Designing a nanobody against a Prevotella DUF4878 domain-containing protein

The binder covers a mostly helical surface of a DUF4878 domain-containing protein from unclassified Prevotella, where a hydrophobic patch lies beside a cluster of glutamates. Nothing here is measured in a lab: the structures are predicted, and each effect is judged from the computed interface.

Target sequence: MRNILFCAAFGLLAMGCSDKDPRDMAAEAAKAYYDSLMAGGYGFFVDGVYRSDSIPSSYRDQLVVNAKMYVYELKEEHNGVNDIRIVRSSADSVSKVTNVFLMLCFGDSVNEEIVVPMVEKDGKWLMK

Starting nanobody: QVQLVESGGGLVQAGDSLRLSCAASGRTFSIDRMAWFRQAPGKEREFVAAIRWSSGRTYYADSVRGRFTISKDNAKNTVNLRMNSLKSEDTAIYYCAAQEAAGGGILGFIFAYVYWGQGTQVTVSS

Co-folded model of the target and the binder:
């Protein structure tokens, strides 16, 4: 399908000044991080985790190594991940966390629901 | 707190076998996984194999599956990597890693602390 730019064009005319629902934005971001992780985008996933401080590149490399190992373990235990679906999201105004519920659909037909706490920092949604 | 010492590297011919060993010492009771990674010049460090300490379950990168075997010796706190049918593309520095047990979920796994050995060179000439 090439439903590409027509929706974007409508968005430019009307929605250039409007905000999306933060819960939907958080859910889309959480799914994007996990889709990227399973597709080999380990750095993107690791960089999507909220931190109060910057970290040295050597430590970041360690986290990337761990992400690789995790994905290889999933390949062995569950034949990888076929799909990741947004189930729901809910905002907690007290903690400022939006909890996104994702369904991981494994290659062995087992499904697992996970909760991904998300926070917004400087216009980006990050995992916490 | 945990020290890892690799041994067994060297120069071999394509088709040869080699066995690497990694001895863990120190406060090893918190270690849940041991693994081998490798790094060739100019490349990123890549996963080779892992073994979960409690269950003995093993995991392999596709590039080595069927040729390499990871195993453990509980009595000596040692993991071994038997490398059969070696190829020139297996040439790298091989690093032993030990990962602490962590809380559940992906982020618990990713943030688990990892100890590294100094590495041992494996060179496969054709």

Numbering is sequential along each chain, not by an antibody scheme. Residues belong to the binder unless marked as the target's. Each candidate is made from, and compared with, the best design so far, called the template.

1. Problem: In CDR3, Leu107 to Met and Phe111 to Leu replace residues resting on target Phe45 and on target Val49 and Leu63, respectively. How does the candidate fare? Solution: It outperforms the start in silico and becomes the template. Met107 keeps target Phe45 and adds target Val49 and Met127, while Leu111 retains only target Leu63. Ile106 gains target Ile114, and Ile110 loses target Leu63. Flexible methionine may fit the patch better, but neither mutation is tested alone.

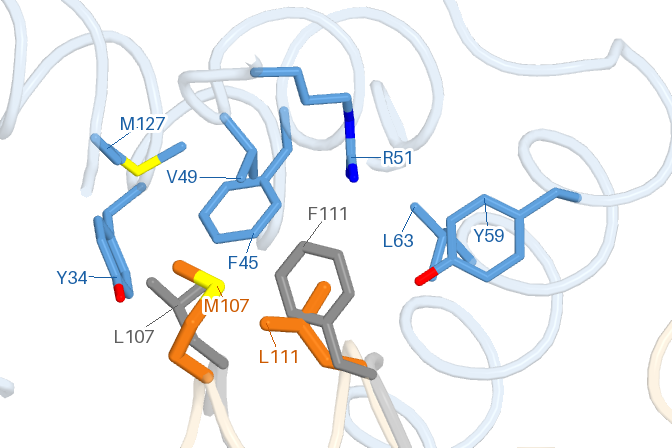
Leu107 to Met and Phe111 to Leu (old side chains gray, new orange), with target Phe45, Val49, Leu63 and Met127 in blue. Dashes in these pictures mark polar contacts in a single prediction; only those that persist from model to model count as bonds in the text.

2. Problem: Tyr113 grazes target Gln62, while Val114 lies against it and makes a backbone hydrogen bond. What follows from Tyr113 to Phe with Val114 to Tyr? Solution: A large predicted loss, so the template stays. The binder cannot be placed with confidence, leaving no contacts to explain why.

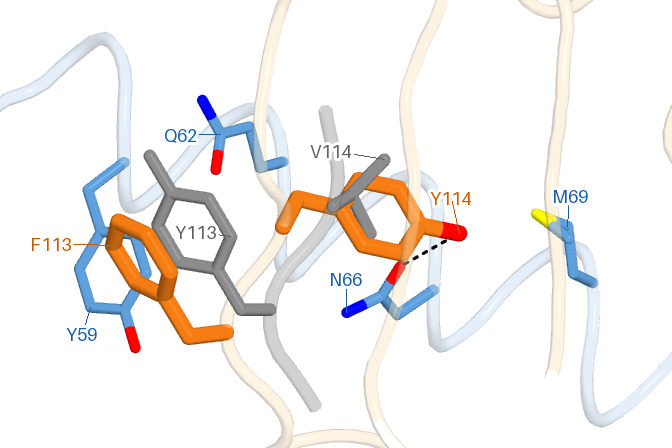
Tyr113 to Phe and Val114 to Tyr, near target Tyr59, Gln62 and Asn66.

3. Problem: Arg57 in CDR2 touches target Glu77 and hydrogen-bonds to the backbone of target Glu76. Phe109 in CDR3 meets target Met69, Tyr70 and Glu73. What do Arg57 to Pro and Phe109 to Val do? Solution: The modelled interface deteriorates, and both are dropped. Pro57 makes no lasting contact, and Val109 reaches only target Tyr70. Ala50 gains target Met69, but salt bridges from Glu44 to target Lys68 and Arg52 to target Glu73 disappear. Either shorter side chain could be responsible.

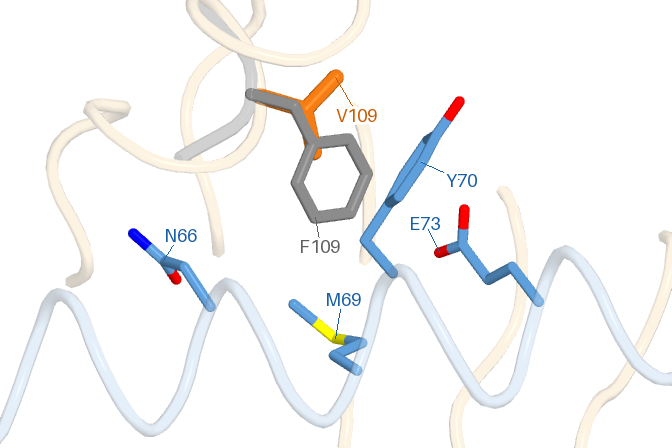
Phe109 to Val, with target Met69, Tyr70 and Glu73.

4. Problem: Ile106 in CDR3 nestles against target Tyr34, Tyr70 and Ile114. What is the effect of Ile106 to Leu? Solution: It is expected to hurt and is not kept. Leu106 holds the tyrosines but misses target Ile114, and Glu44 loses its salt bridge to target Lys68. Since the side chains are equal in size, branching probably matters here.

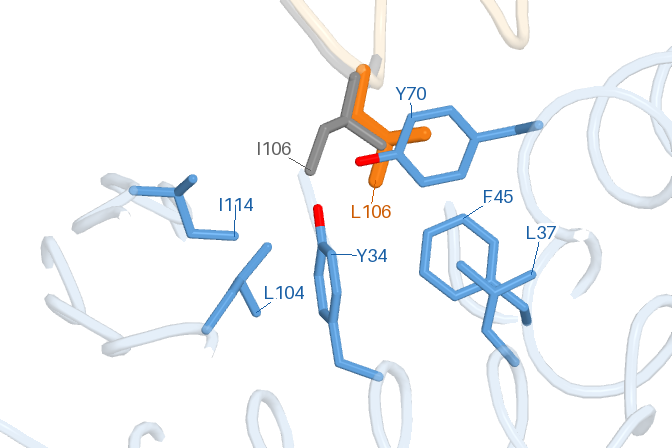
Ile106 to Leu, with target Tyr34, Tyr70 and Ile114.

5. Problem: Ile110 contacts target Phe45 and Ala67, with a backbone hydrogen bond to target Asn66, and Val114 engages target Gln62. How do Ile110 to Lys and Val114 to Glu compare? Solution: The candidate underperforms badly in silico and is discarded. No reliable binding arrangement emerges. Burying lysine's charge in the hydrophobic patch is plausibly costly, though the glutamate may contribute.

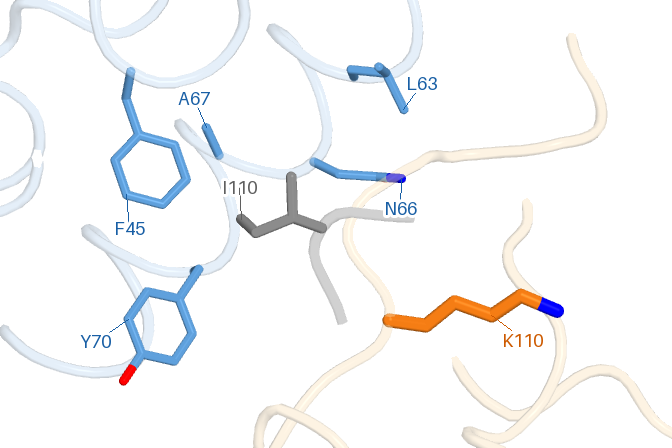
Ile110 to Lys, overlaid on the template's pose, with target Phe45, Asn66 and Ala67.

6. Problem: Gly104 in CDR3 has no consistent contact with the target. Does Gly104 to Pro matter? Solution: The modelled interface improves, and the mutation joins the template. Pro104 also stays clear of the target, and Leu111 loses target Leu63, so contacts do not explain the gain. Proline may stiffen the loop in a useful shape.

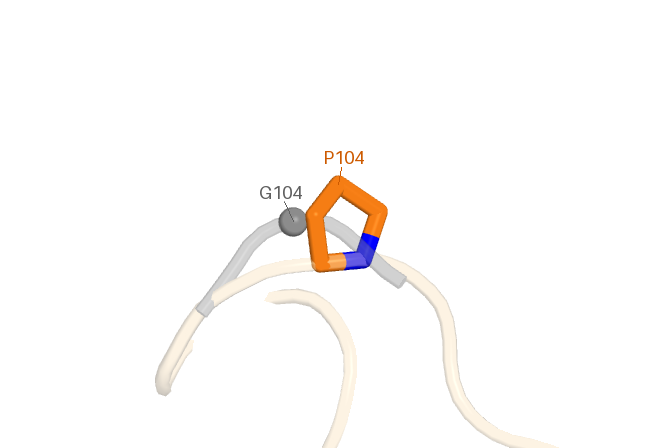
Gly104 to Pro, with no target residue near enough to draw.

7. Problem: Ala35 in CDR1 only brushes target Met69. What comes of Ala35 to Leu? Solution: A predicted loss, and alanine stays. Leu35 now presses on target Met69, but Arg45 loses its backbone hydrogen bond to target Lys68, Ala61 leaves target Tyr72, and Phe109 leaves target Asn66. The added hydrophobic contact apparently fails to repay these disturbances.

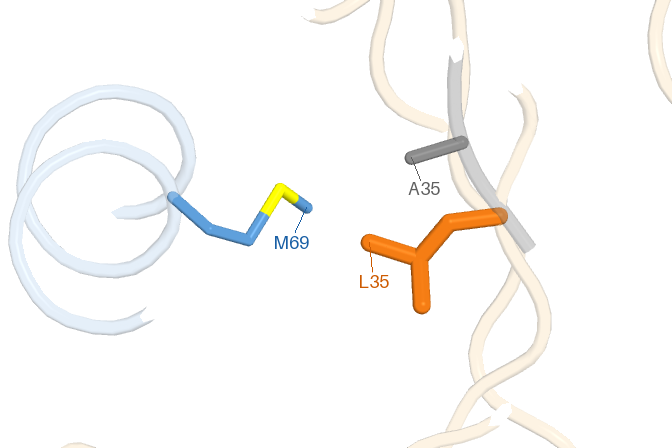
Ala35 to Leu, beside target Met69.

8. Problem: Ile110 now touches target Phe45, Leu63 and Ala67, and both it and Ala112 make backbone hydrogen bonds to target Asn66. What happens with Ile110 to Tyr and Ala112 to His? Solution: The modelled interface deteriorates sharply, and neither is kept. The binder's placement becomes uncertain. One or both rings may crowd this close-fitting stretch of CDR3.

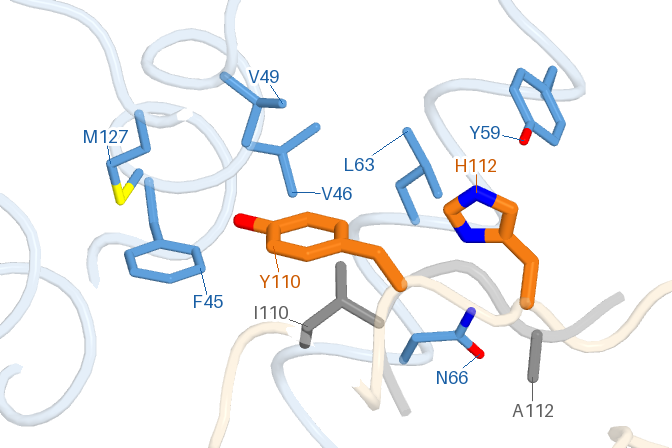
Ile110 to Tyr and Ala112 to His, with target Phe45, Leu63 and Asn66.

9. Problem: Ala35 still makes only glancing contact with target Met69. What comes of Ala35 to Arg? Solution: A large predicted gain makes this the template. Arg35 lies along target Met69 and forms a salt bridge with target Glu73. Phe37 gains target Met69, while Tyr59 and, through a backbone hydrogen bond, Tyr60 engage target Tyr72. Arg45, Tyr59 and Ala61 give up contacts with target Lys68, Glu77 and Tyr72, respectively. Leucine also reaches the methionine, so the positive charge probably makes the difference.

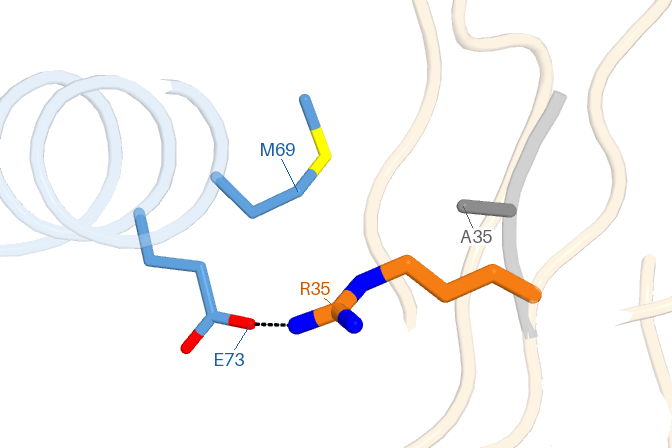
Ala35 to Arg, with target Met69 and Glu73.

10. Problem: Gly108 in CDR3 has no stable partner on the target. How does Gly108 to Ser fare? Solution: The prediction is essentially unchanged, and the template stands. Ser108 finds no partner either, suggesting that a small side chain is simply tolerated.

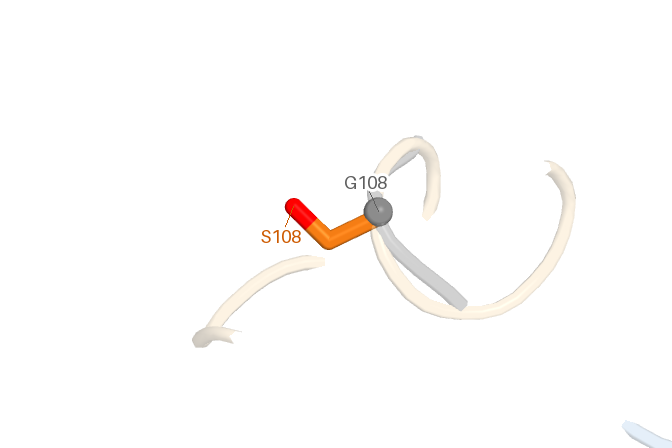
Gly108 to Ser, with no target residue within drawing range.

11. Problem: Arg35 touches target Met69 and pairs with target Glu73. What does Arg35 to Phe do? Solution: It is expected to hurt greatly, so arginine remains. Phe35 contacts target Val65 and Met69 but cannot form the salt bridge. Arg33 also loses target Glu73 and Phe37 loses target Met69, although Tyr59 makes new contacts with both. As with leucine, hydrophobic bulk seems a poor substitute for charge.

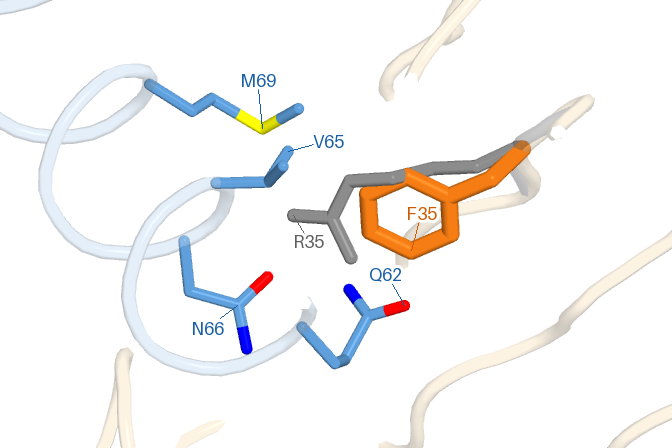
Arg35 to Phe, with the template overlaid on the candidate's pose, near target Val65 and Met69.

12. Problem: Met107 contacts target Phe45, Val49 and Met127, and Ile110 contacts target Leu37, Phe45, Asn66 and Ala67. What follows from Met107 to Leu with Ile110 to Val? Solution: The candidate roughly ties in silico and is not adopted. Leu107 loses target Val49. Val110 sits against target Leu63 and Ala67 and preserves the backbone hydrogen bond to target Asn66. The patch appears to accept this pair of similar hydrophobic replacements.

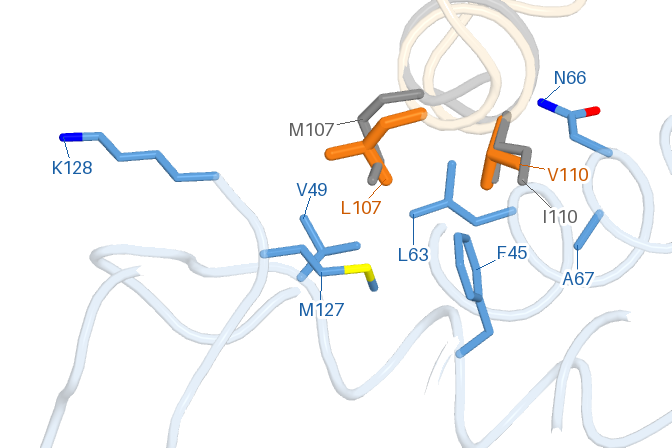
Met107 to Leu and Ile110 to Val, with target Phe45, Val49, Leu63, Ala67 and Met127.

13. Problem: Neither Ala102 nor Tyr113 in CDR3 touches the target consistently in this template. What is the effect of Ala102 to Gly with Tyr113 to Arg? Solution: The pair is expected to help and is carried forward. Neither new residue makes a lasting target contact, so the cause, and each mutation's share, remain unknown.

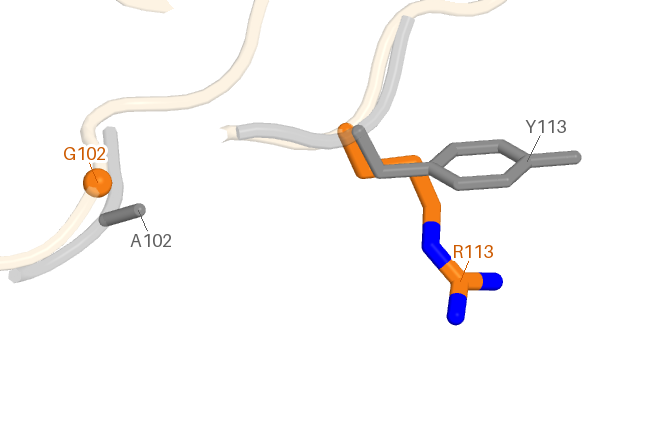
Ala102 to Gly and Tyr113 to Arg, with no target residue close enough to show.

14. Problem: Arg33 in CDR1 forms a salt bridge with target Glu73, and Ile106 meets target Tyr34, Tyr70 and Ile114. How do Arg33 to Val and Ile106 to Leu fare? Solution: They underperform by a wide margin in silico and are dropped. Val33 has no stable contact, Leu106 again misses target Ile114, and Ile110 loses target Leu37. Ile106 to Leu alone costs less on an earlier template, suggesting that the missing salt bridge adds to the loss.

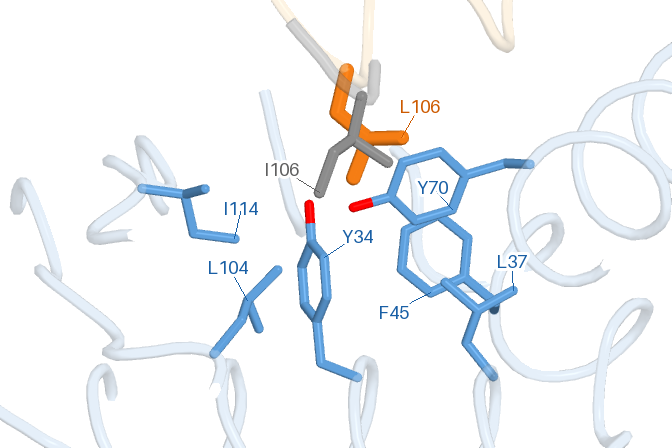
Ile106 to Leu, with target Tyr34, Leu37, Tyr70 and Ile114.

15. Problem: Ala112 makes a backbone hydrogen bond to target Asn66. What does Ala112 to Ser change? Solution: The modelled interface holds about level, and the template is retained. Ser112 makes the same bond, which presumably needs nothing from the added hydroxyl.

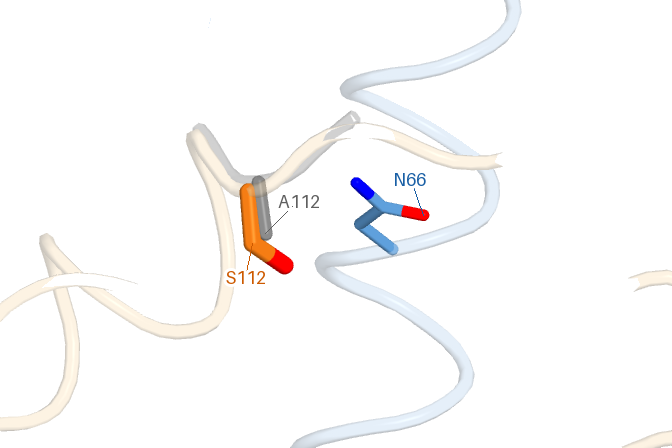
Ala112 to Ser, beside target Asn66.

The best design is candidate 13, which far outperforms the start in silico and has a confidently predicted interface. It carries Ala35 to Arg, Ala102 to Gly, Gly104 to Pro, Leu107 to Met, Phe111 to Leu and Tyr113 to Arg.

Final nanobody: QVQLVESGGGLVQAGDSLRLSCAASGRTFSIDRMRWFRQAPGKEREFVAAIRWSSGRTYYADSVRGRFTISKDNAKNTVNLRMNSLKSEDTAIYYCAAQEAGGPGIMGFILARVYWGQGTQVTVSS

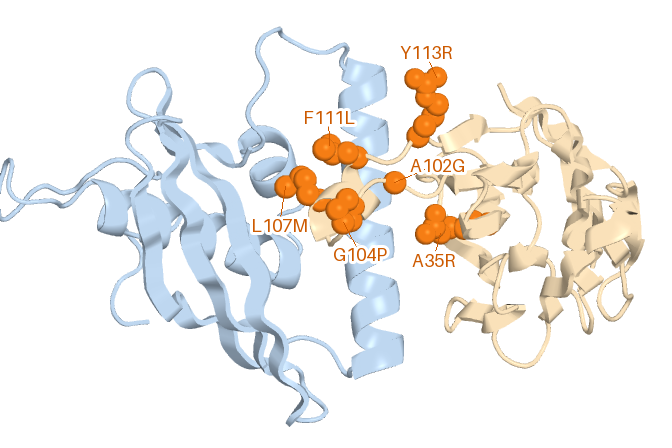
The final complex, with the target pale blue, the binder pale orange and side chains that differ from the start as orange spheres.

The predictions favor positive charge facing the target's glutamates: Arg33, Arg35 and Arg52 at target Glu73, Arg52 also at target Glu77, and Arg65 at target Glu76. Aromatic Phe37 and Phe47, never varied here, cover target Met69.

On the hydrophobic patch, they favor isoleucine at binder position 106 and nonpolar side chains such as methionine or leucine at 107 and isoleucine or valine at 110. Phe109 covers target Met69 and Tyr70, while Ile110 and a small residue at 112 make backbone hydrogen bonds to target Asn66. Away from direct contact, Pro104 and the combination of Gly102 and Arg113 are preferred.

The predictions argue against leucine or phenylalanine at 35 and leucine at 106. On the evidence of paired mutations only, they also discourage removing Arg33 or Arg57, shrinking Phe109, and placing charged or aromatic side chains at 110 or 114, or histidine at 112.